Researcher: The starting design is an antibody Fv directed at a DUF5678 domain-containing protein from Candidatus Dojkabacteria.

The target sequence is: MYHAIILENSLTDPDSFLEEYVPFAIKHLTDSGWIVQGVEVKDSEIDAFTAALQEQMQQGPWYNHMYNESGELTIVFKDRIYRVETPDDIMPVWEYAKELNIPEEQLQFEPASFEEEEEFFTNGSAD

The starting Fv is: VH: QVQLVQSGAEVKKPGASVKVSCKASGYTFTSHNIHWVRQAPGQGLEWMGEINVRKDKTNYNEKFKSRVTMTRDTSTSTVYMELSSLRSEDTAVYYCARTQKLWKFDLWGQGTTVTVSS VL: DIQMTQSPSSLSASVGDRVTITCRASQGVAIFLAWYQQKPGKAPKLLIYSASKLHTGVPSRFSGSGSGTDFTFTISSLQPEDIATYYCQQTFTSHQTFGQGTKLEIK

Co-folded model of the target and the binder:
Amino acid sequence: MYHAIILENSLTDPDSFLEEYVPFAIKHLTDSGWIVQGVEVKDSEIDAFTAALQEQMQQGPWYNHMYNESGELTIVFKDRIYRVETPDDIMPVWEYAKELNIPEEQLQFEPASFEEEEEFFTNGSAD
Amino acid sequence: QVQLVQSGAEVKKPGASVKVSCKASGYTFTSHNIHWVRQAPGQGLEWMGEINVRKDKTNYNEKFKSRVTMTRDTSTSTVYMELSSLRSEDTAVYYCARTQKLWKFDLWGQGTTVTVSS
Amino acid sequence: DIQMTQSPSSLSASVGDRVTITCRASQGVAIFLAWYQQKPGKAPKLLIYSASKLHTGVPSRFSGSGSGTDFTFTISSLQPEDIATYYCQQTFTSHQTFGQGTKLEIK
């Protein structure tokens, strides 16, 4: 089972793309007005989901991410996908994000595990 | 209750080996890596290595690589660290710690004191 | 290996003081830096991760900042229970390393 953390503002048509999913959590970022949704994706569907997600992403300084029960982290940019299993895998992601001018504070990839979800989403605003 | 419980104190002679256990409870054992960190008396923290519990893969600090072995038993939710060819400099408290991904050691065992003396 | 250097190695401060500890990495570690508190005879306790994020249950008087090579840990108003040794840790590489520690005493 995968959990995908989707920033609605990164997608060209978030309502259409997310229509078939019931989010397990939603966080409204009050400072920006951005909306982050957590959605659950079966292992058998993750490759198709990831490809569709990347296709729906806008060009620009955007990423979305997902993780599974084994702690594998996947980071999806419009033009690149990175898999992060160890700390050494992070450097290429950081370098590419700098090329996109993504602010450093957005490169924390939170939540990055099932345990982190409760803290991340329970500290959120009402939607 | 989420916890890591380590085996008791050990007294060893130079040249012997020690095997310290770390039993996990209250979480899915195979969803996290376990790291080993030691602390000599009056000194700081020294990372010894890690084991990926799910994949049964290890990564050791080069300083210890020839003498350390980390293993796990998924049936008992236990990780082991064995250090061989002990020297007096190996006298320390040995901690196991769980990492949540790449960012933090959020759960630590209580520590196991190993004393190496002639 | 990435060496982590803390300053100062020890300090003494009064209750209510603002305390600042620094940590310098020998090469860039982005934001992958954690801070731990260790009391005598106890295991380390996580306070801060990702340079600036408070771990669950940690009082808001603790904070962290920085990125790259230079990091700062701050206690905004020192409390008696904050007597401890504090360690930074880089988590950027698989071979993780700790600072040498900063012993904090209250006077």

How does it sit?

Modeller: Every structure and outcome here is computed rather than measured. With each chain numbered sequentially, heavy-chain Leu102 and Trp103 in CDR-H3 meet largely nonpolar target residues, including Val84, Ile90 and Phe109. Light-chain Phe32 and Phe92 also lean on target Ile90. Heavy-chain Lys55 and light-chain Lys53 form salt bridges with target Glu85 and Glu110 respectively, while light-chain Ser94 hydrogen-bonds to target Asp88.

Researcher: Is heavy-chain L102H likely to make the binder stickier?

Modeller: Yes, likely stickier, so this becomes the working design. Leucine lies against target Val84, Thr86, Pro87 and Ile90. Histidine instead contacts target Glu110 and hydrogen-bonds to Glu116 and the Gln108 backbone. Heavy-chain Trp103 leaves target Phe109 for Val84 and Thr86, suggesting that the loop gains polar anchors while keeping much of the old patch covered.

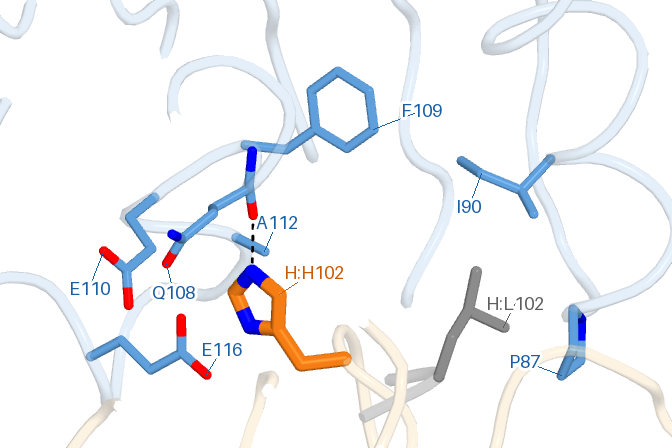
Heavy-chain L102H, with the old side chain gray, the new one orange and target residues, including Gln108, Glu110 and Glu116, blue. Dashes in these pictures mark polar contacts in a single prediction; some don't hold up in repeat predictions, and the text doesn't count them.

Researcher: Light-chain F32P/T56N/F92I: keep or toss?

Modeller: Toss; predicted binding worsens greatly. No reliable pose emerges. The variant removes aromatic rings covering target Ile90, Met91 and Trp94, plus the threonine bonded to target Glu119. Proline may also distort CDR-L1, but the effects cannot be separated.

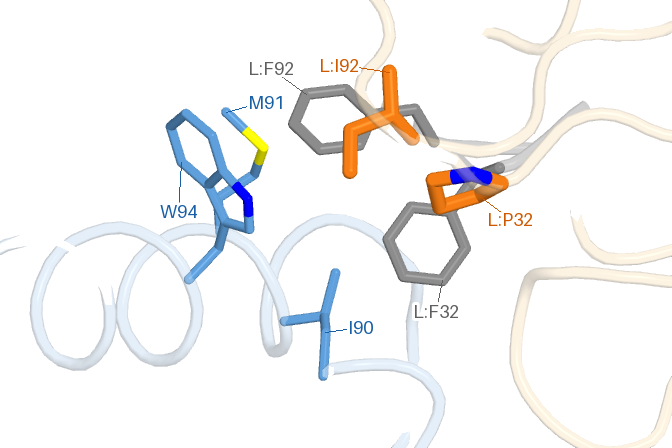
Light-chain F32P/F92I beside target Ile90, Met91 and Trp94.

Researcher: If we introduce light-chain F92L, should we expect improvement?

Modeller: No, expect no meaningful change, so phenylalanine stays. Leucine keeps the contact with target Met91 but loses Ile90. A smaller hydrophobic side chain seems adequate at this CDR-L3 position.

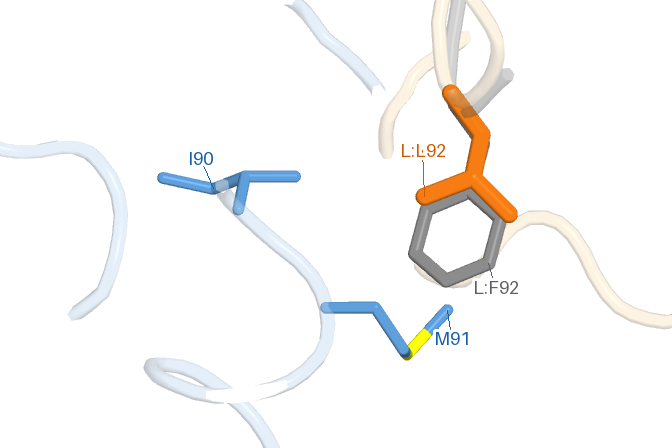
Light-chain F92L beside target Ile90 and Met91.

Researcher: Characterise the effect of heavy-chain R54G/W103F with light-chain S94D.

Modeller: Strongly unfavourable: modelled binding suffers, and the Fv's placement becomes uncertain. Glycine removes a salt bridge to target Glu72, phenylalanine shrinks the ring over target Val84, Thr86 and Pro87, and aspartate puts negative charge beside target Asp88. Any of these could contribute.

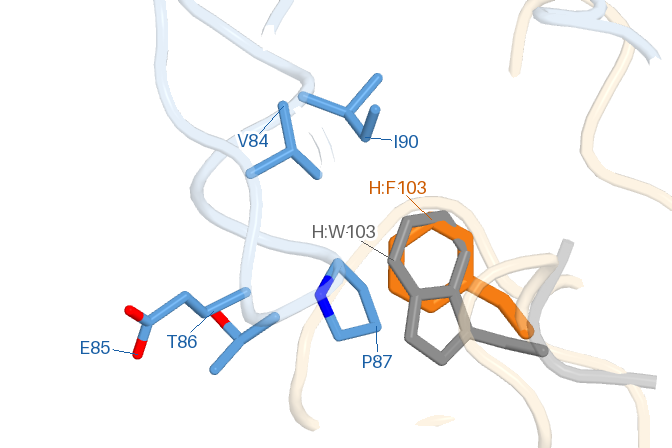
Heavy-chain W103F near target Val84, Thr86 and Pro87.

Researcher: Is heavy-chain S31N likely to make it stickier?

Modeller: No, likely far less sticky, with no dependable binding arrangement. This CDR-H1 serine only grazes target Glu69, so its contacts do not explain the drop.

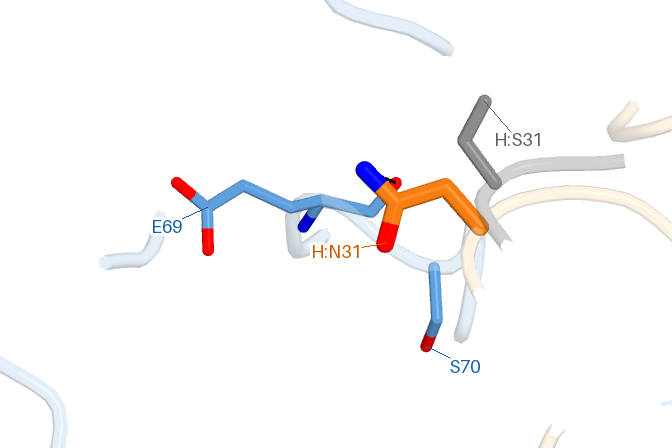
Heavy-chain S31N near target Glu69 and Ser70.

Researcher: Light-chain K53R: keep or toss, binding-wise?

Modeller: Toss; computed binding falls sharply. Lysine rests against target Gln108 and forms a salt bridge with Glu110. Arginine preserves the charge, yet the complex cannot be placed confidently. Perhaps its broader, flat tip fits poorly here.

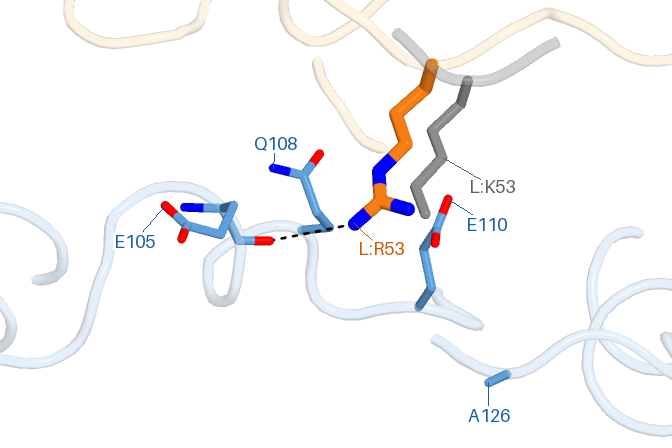
Light-chain K53R near target Gln108 and Glu110.

Researcher: Should we expect improvement from heavy-chain S31Y/R54I with light-chain T91D?

Modeller: No, expect a steep decline. Isoleucine cannot reproduce arginine's salt bridge to target Glu72. Tyrosine adds bulk near target Glu69, and aspartate brings charge near the nonpolar target Pro87. Without a trustworthy pose, the cause remains open.

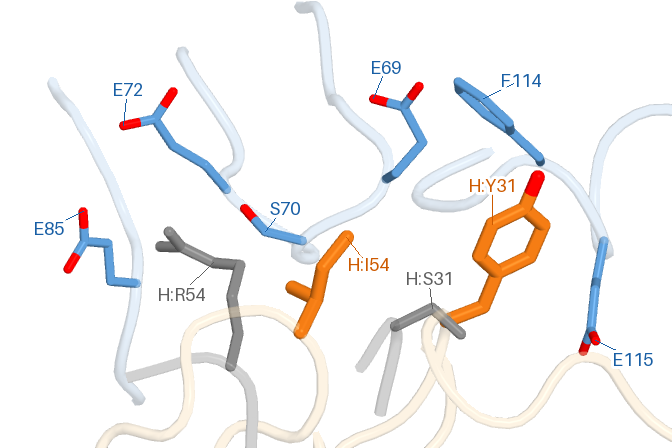
Heavy-chain S31Y/R54I near target Glu69, Ser70 and Glu72.

Researcher: How would you characterise heavy-chain K101A?

Modeller: Favourable: predicted binding improves, and the mutation joins the working design. Lysine touches target Gly71, Leu73 and Ala112 without a salt bridge, whereas alanine retains only Ala112. Hydrogen bonds elsewhere, to target Ser113 and Glu119, also disappear. The gain may therefore come from removing a long side chain whose charge has no partner.

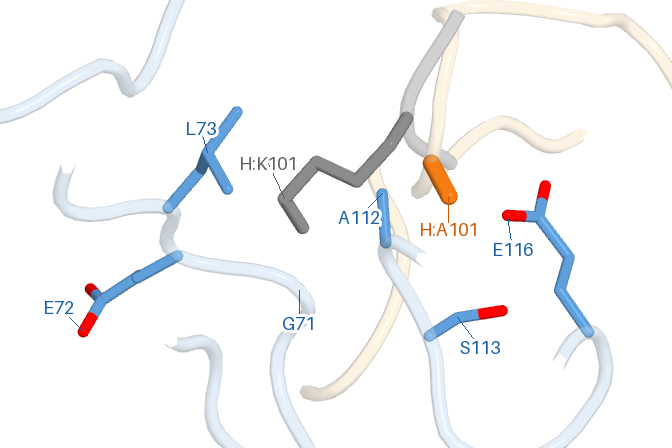
Heavy-chain K101A beside target Gly71, Leu73 and Ala112.

Researcher: Is light-chain L54T likely to add stickiness?

Modeller: No, binding is likely unchanged, and leucine stays. Neither side chain makes lasting contact with the target from this CDR-L2 position.

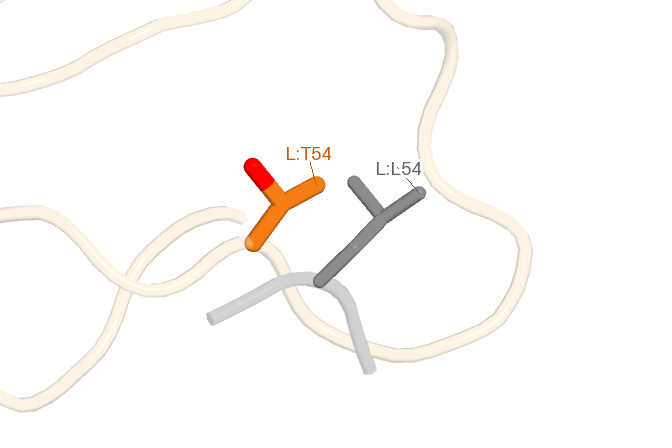
Light-chain L54T, with no target residue close enough to draw.

Researcher: Keep or toss heavy-chain K55L?

Modeller: Toss; modelled binding is much worse. The CDR-H2 lysine pairs with target Glu85, which uncharged leucine merely brushes. Heavy-chain Gln100 also trades its hydrogen bond to the target Glu69 backbone for one to Ser113. Losing the charge pair is the simplest explanation.

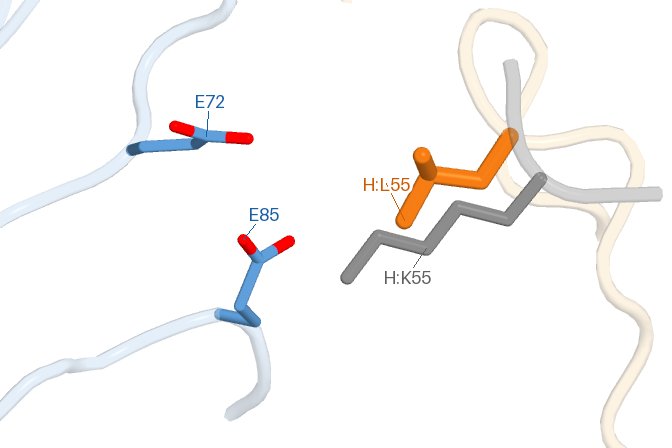
Heavy-chain K55L near target Glu72 and Glu85.

Researcher: If we introduce heavy-chain R54N with light-chain T91M/T93Y, should the binder improve?

Modeller: No, expect a large decline, with no convincing docked structure. The arginine paired with target Glu72 is gone, and larger side chains replace threonines that skim the target's Pro87 and Asp88 region. Lost attraction and crowding are both plausible.

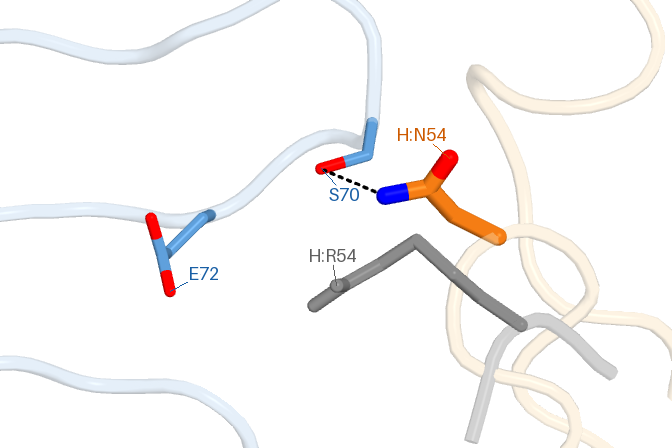
Heavy-chain R54N beside target Ser70 and Glu72.

Researcher: Characterise heavy-chain S31G with light-chain I31L/S94K.

Modeller: Very unfavourable in the predictions, which leave the pose unresolved. Lysine removes the serine hydroxyl that bonds to target Asp88, leucine reshapes a side chain touching target Gln108, and glycine may loosen CDR-H1. Offering target Asp88 an opposite charge does not rescue this combination.

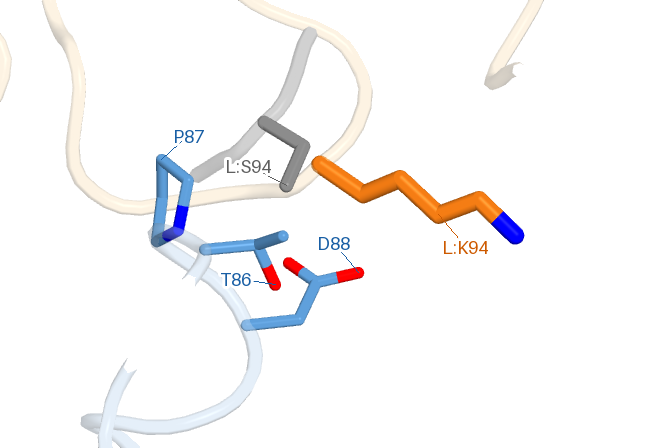
Light-chain S94K near target Thr86, Pro87 and Asp88.

Researcher: Is heavy-chain Q100H likely to make the binder stickier?

Modeller: No, likely much less sticky. Glutamine hydrogen-bonds to the target Glu69 backbone and lies along Ser70 and Gly71. Histidine touches target Gly71 and Ser113 but loses that bond, perhaps because its ring cannot match the flexible amide's reach.

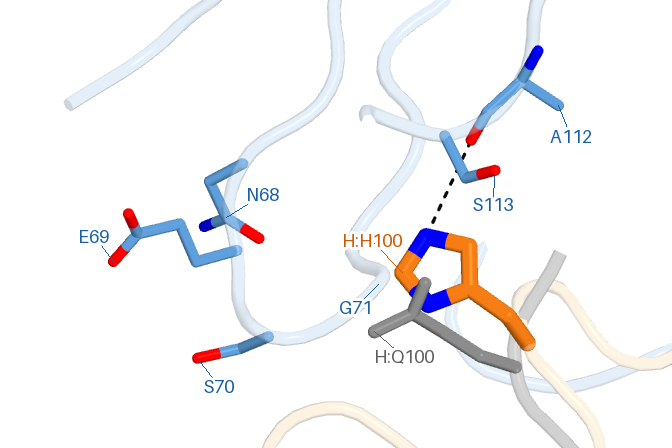
Heavy-chain Q100H near target Glu69, Ser70, Gly71 and Ser113.

Researcher: Heavy-chain H102N: keep or toss?

Modeller: Toss; predicted binding drops heavily. Histidine links the target Gln108 backbone and Glu116, while asparagine holds no stable contact, possibly being too short. Heavy-chain Gln100 loses its bond to target Glu69 too. New hydrogen bonds elsewhere, to target Glu115 and Glu119, apparently cannot compensate.

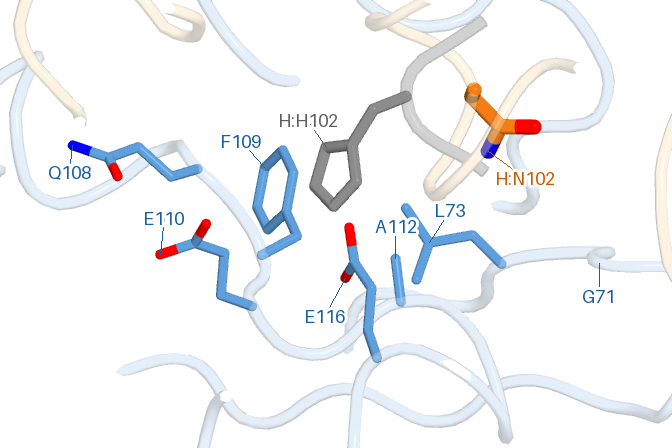
Heavy-chain H102N near target Gln108, Phe109 and Glu116.

Researcher: If we introduce heavy-chain S31N with light-chain Y49R/T91V, should we expect improvement?

Modeller: Yes, improvement is expected, and all three enter the working design. Asparagine settles against target Glu69 and Ser70, which serine only skims. Arginine, a framework residue, turns tyrosine's glancing contact with target Glu110 into a salt bridge. Valine, like threonine, hardly reaches target Pro87. Heavy-chain His102 gains a bond to the target Phe109 backbone, although heavy-chain Arg54 and light-chain Lys53 lose their salt bridges. No single mutation can take the credit, and since heavy-chain S31N alone fares badly in an earlier working design, its effect may depend on context.

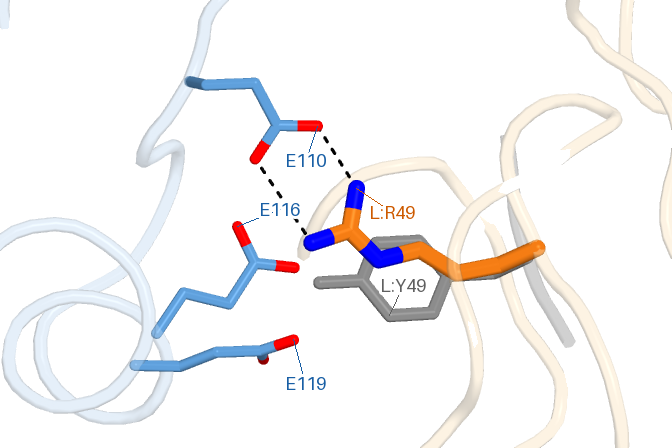
Light-chain Y49R near target Glu110, Glu116 and Glu119.

Researcher: Characterise the effect of light-chain S94T.

Modeller: Neutral: computed binding is essentially unaltered, so serine stays. Threonine preserves the hydrogen bonds to target Asp88 and adds one to Thr86. Packing lost elsewhere, on target Ser70 and Trp94, may offset that gain.

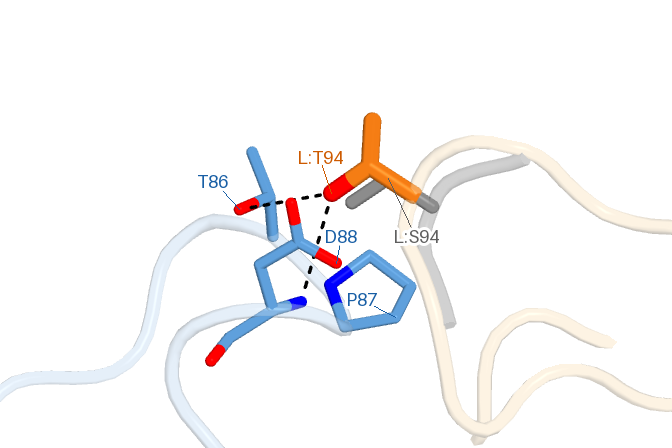
Light-chain S94T beside target Thr86, Pro87 and Asp88.

Researcher: Which design is best overall?

Modeller: The one carrying heavy-chain S31N/K101A/L102H and light-chain Y49R/T91V. Its predicted binding is far better than the starting design's, and its interface is modelled confidently.

Its sequence is: VH: QVQLVQSGAEVKKPGASVKVSCKASGYTFTNHNIHWVRQAPGQGLEWMGEINVRKDKTNYNEKFKSRVTMTRDTSTSTVYMELSSLRSEDTAVYYCARTQAHWKFDLWGQGTTVTVSS VL: DIQMTQSPSSLSASVGDRVTITCRASQGVAIFLAWYQQKPGKAPKLLIRSASKLHTGVPSRFSGSGSGTDFTFTISSLQPEDIATYYCQQVFTSHQTFGQGTKLEIK

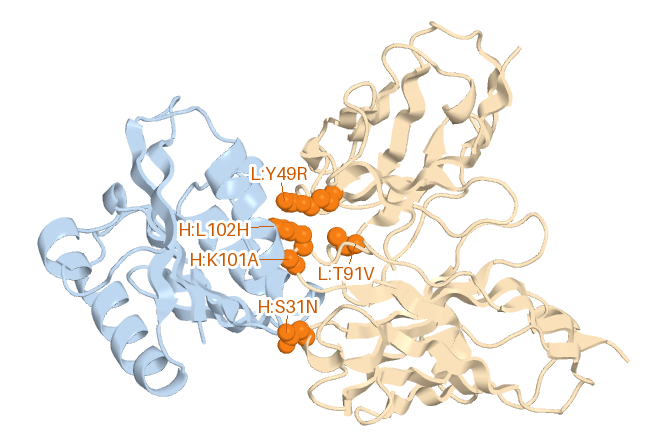
The whole final complex, with the target pale blue, the binder pale orange and side chains that differ from the start as orange spheres.

Researcher: What does this target want from a binder?

Modeller: In heavy-chain CDR-H3, the predictions favour Gln100 reaching the target Glu69 backbone, a small Ala101, and His102 bonding to target Glu116 and the backbone of Gln108 and Phe109. They also favour hydrophobic cover around target Ile90, supplied by heavy-chain Trp103 and light-chain Phe32 and Phe92, with leucine tolerated at the last position.

Positive charge appears useful where it finds an acidic partner: heavy-chain Lys55 with target Glu72 and Glu85, heavy-chain Arg98 and Lys104 with target Glu115 and Glu116 respectively, and light-chain Arg49 with target Glu110. At light-chain position 94, either serine or threonine offers a hydroxyl suited to target Asp88.

The predictions argue against heavy-chain K55L, Q100H and H102N, and even the conservative light-chain K53R. Replacing heavy-chain Arg54 or putting charge at light-chain positions 91 and 94 also looks risky, though that evidence comes only from combined mutations.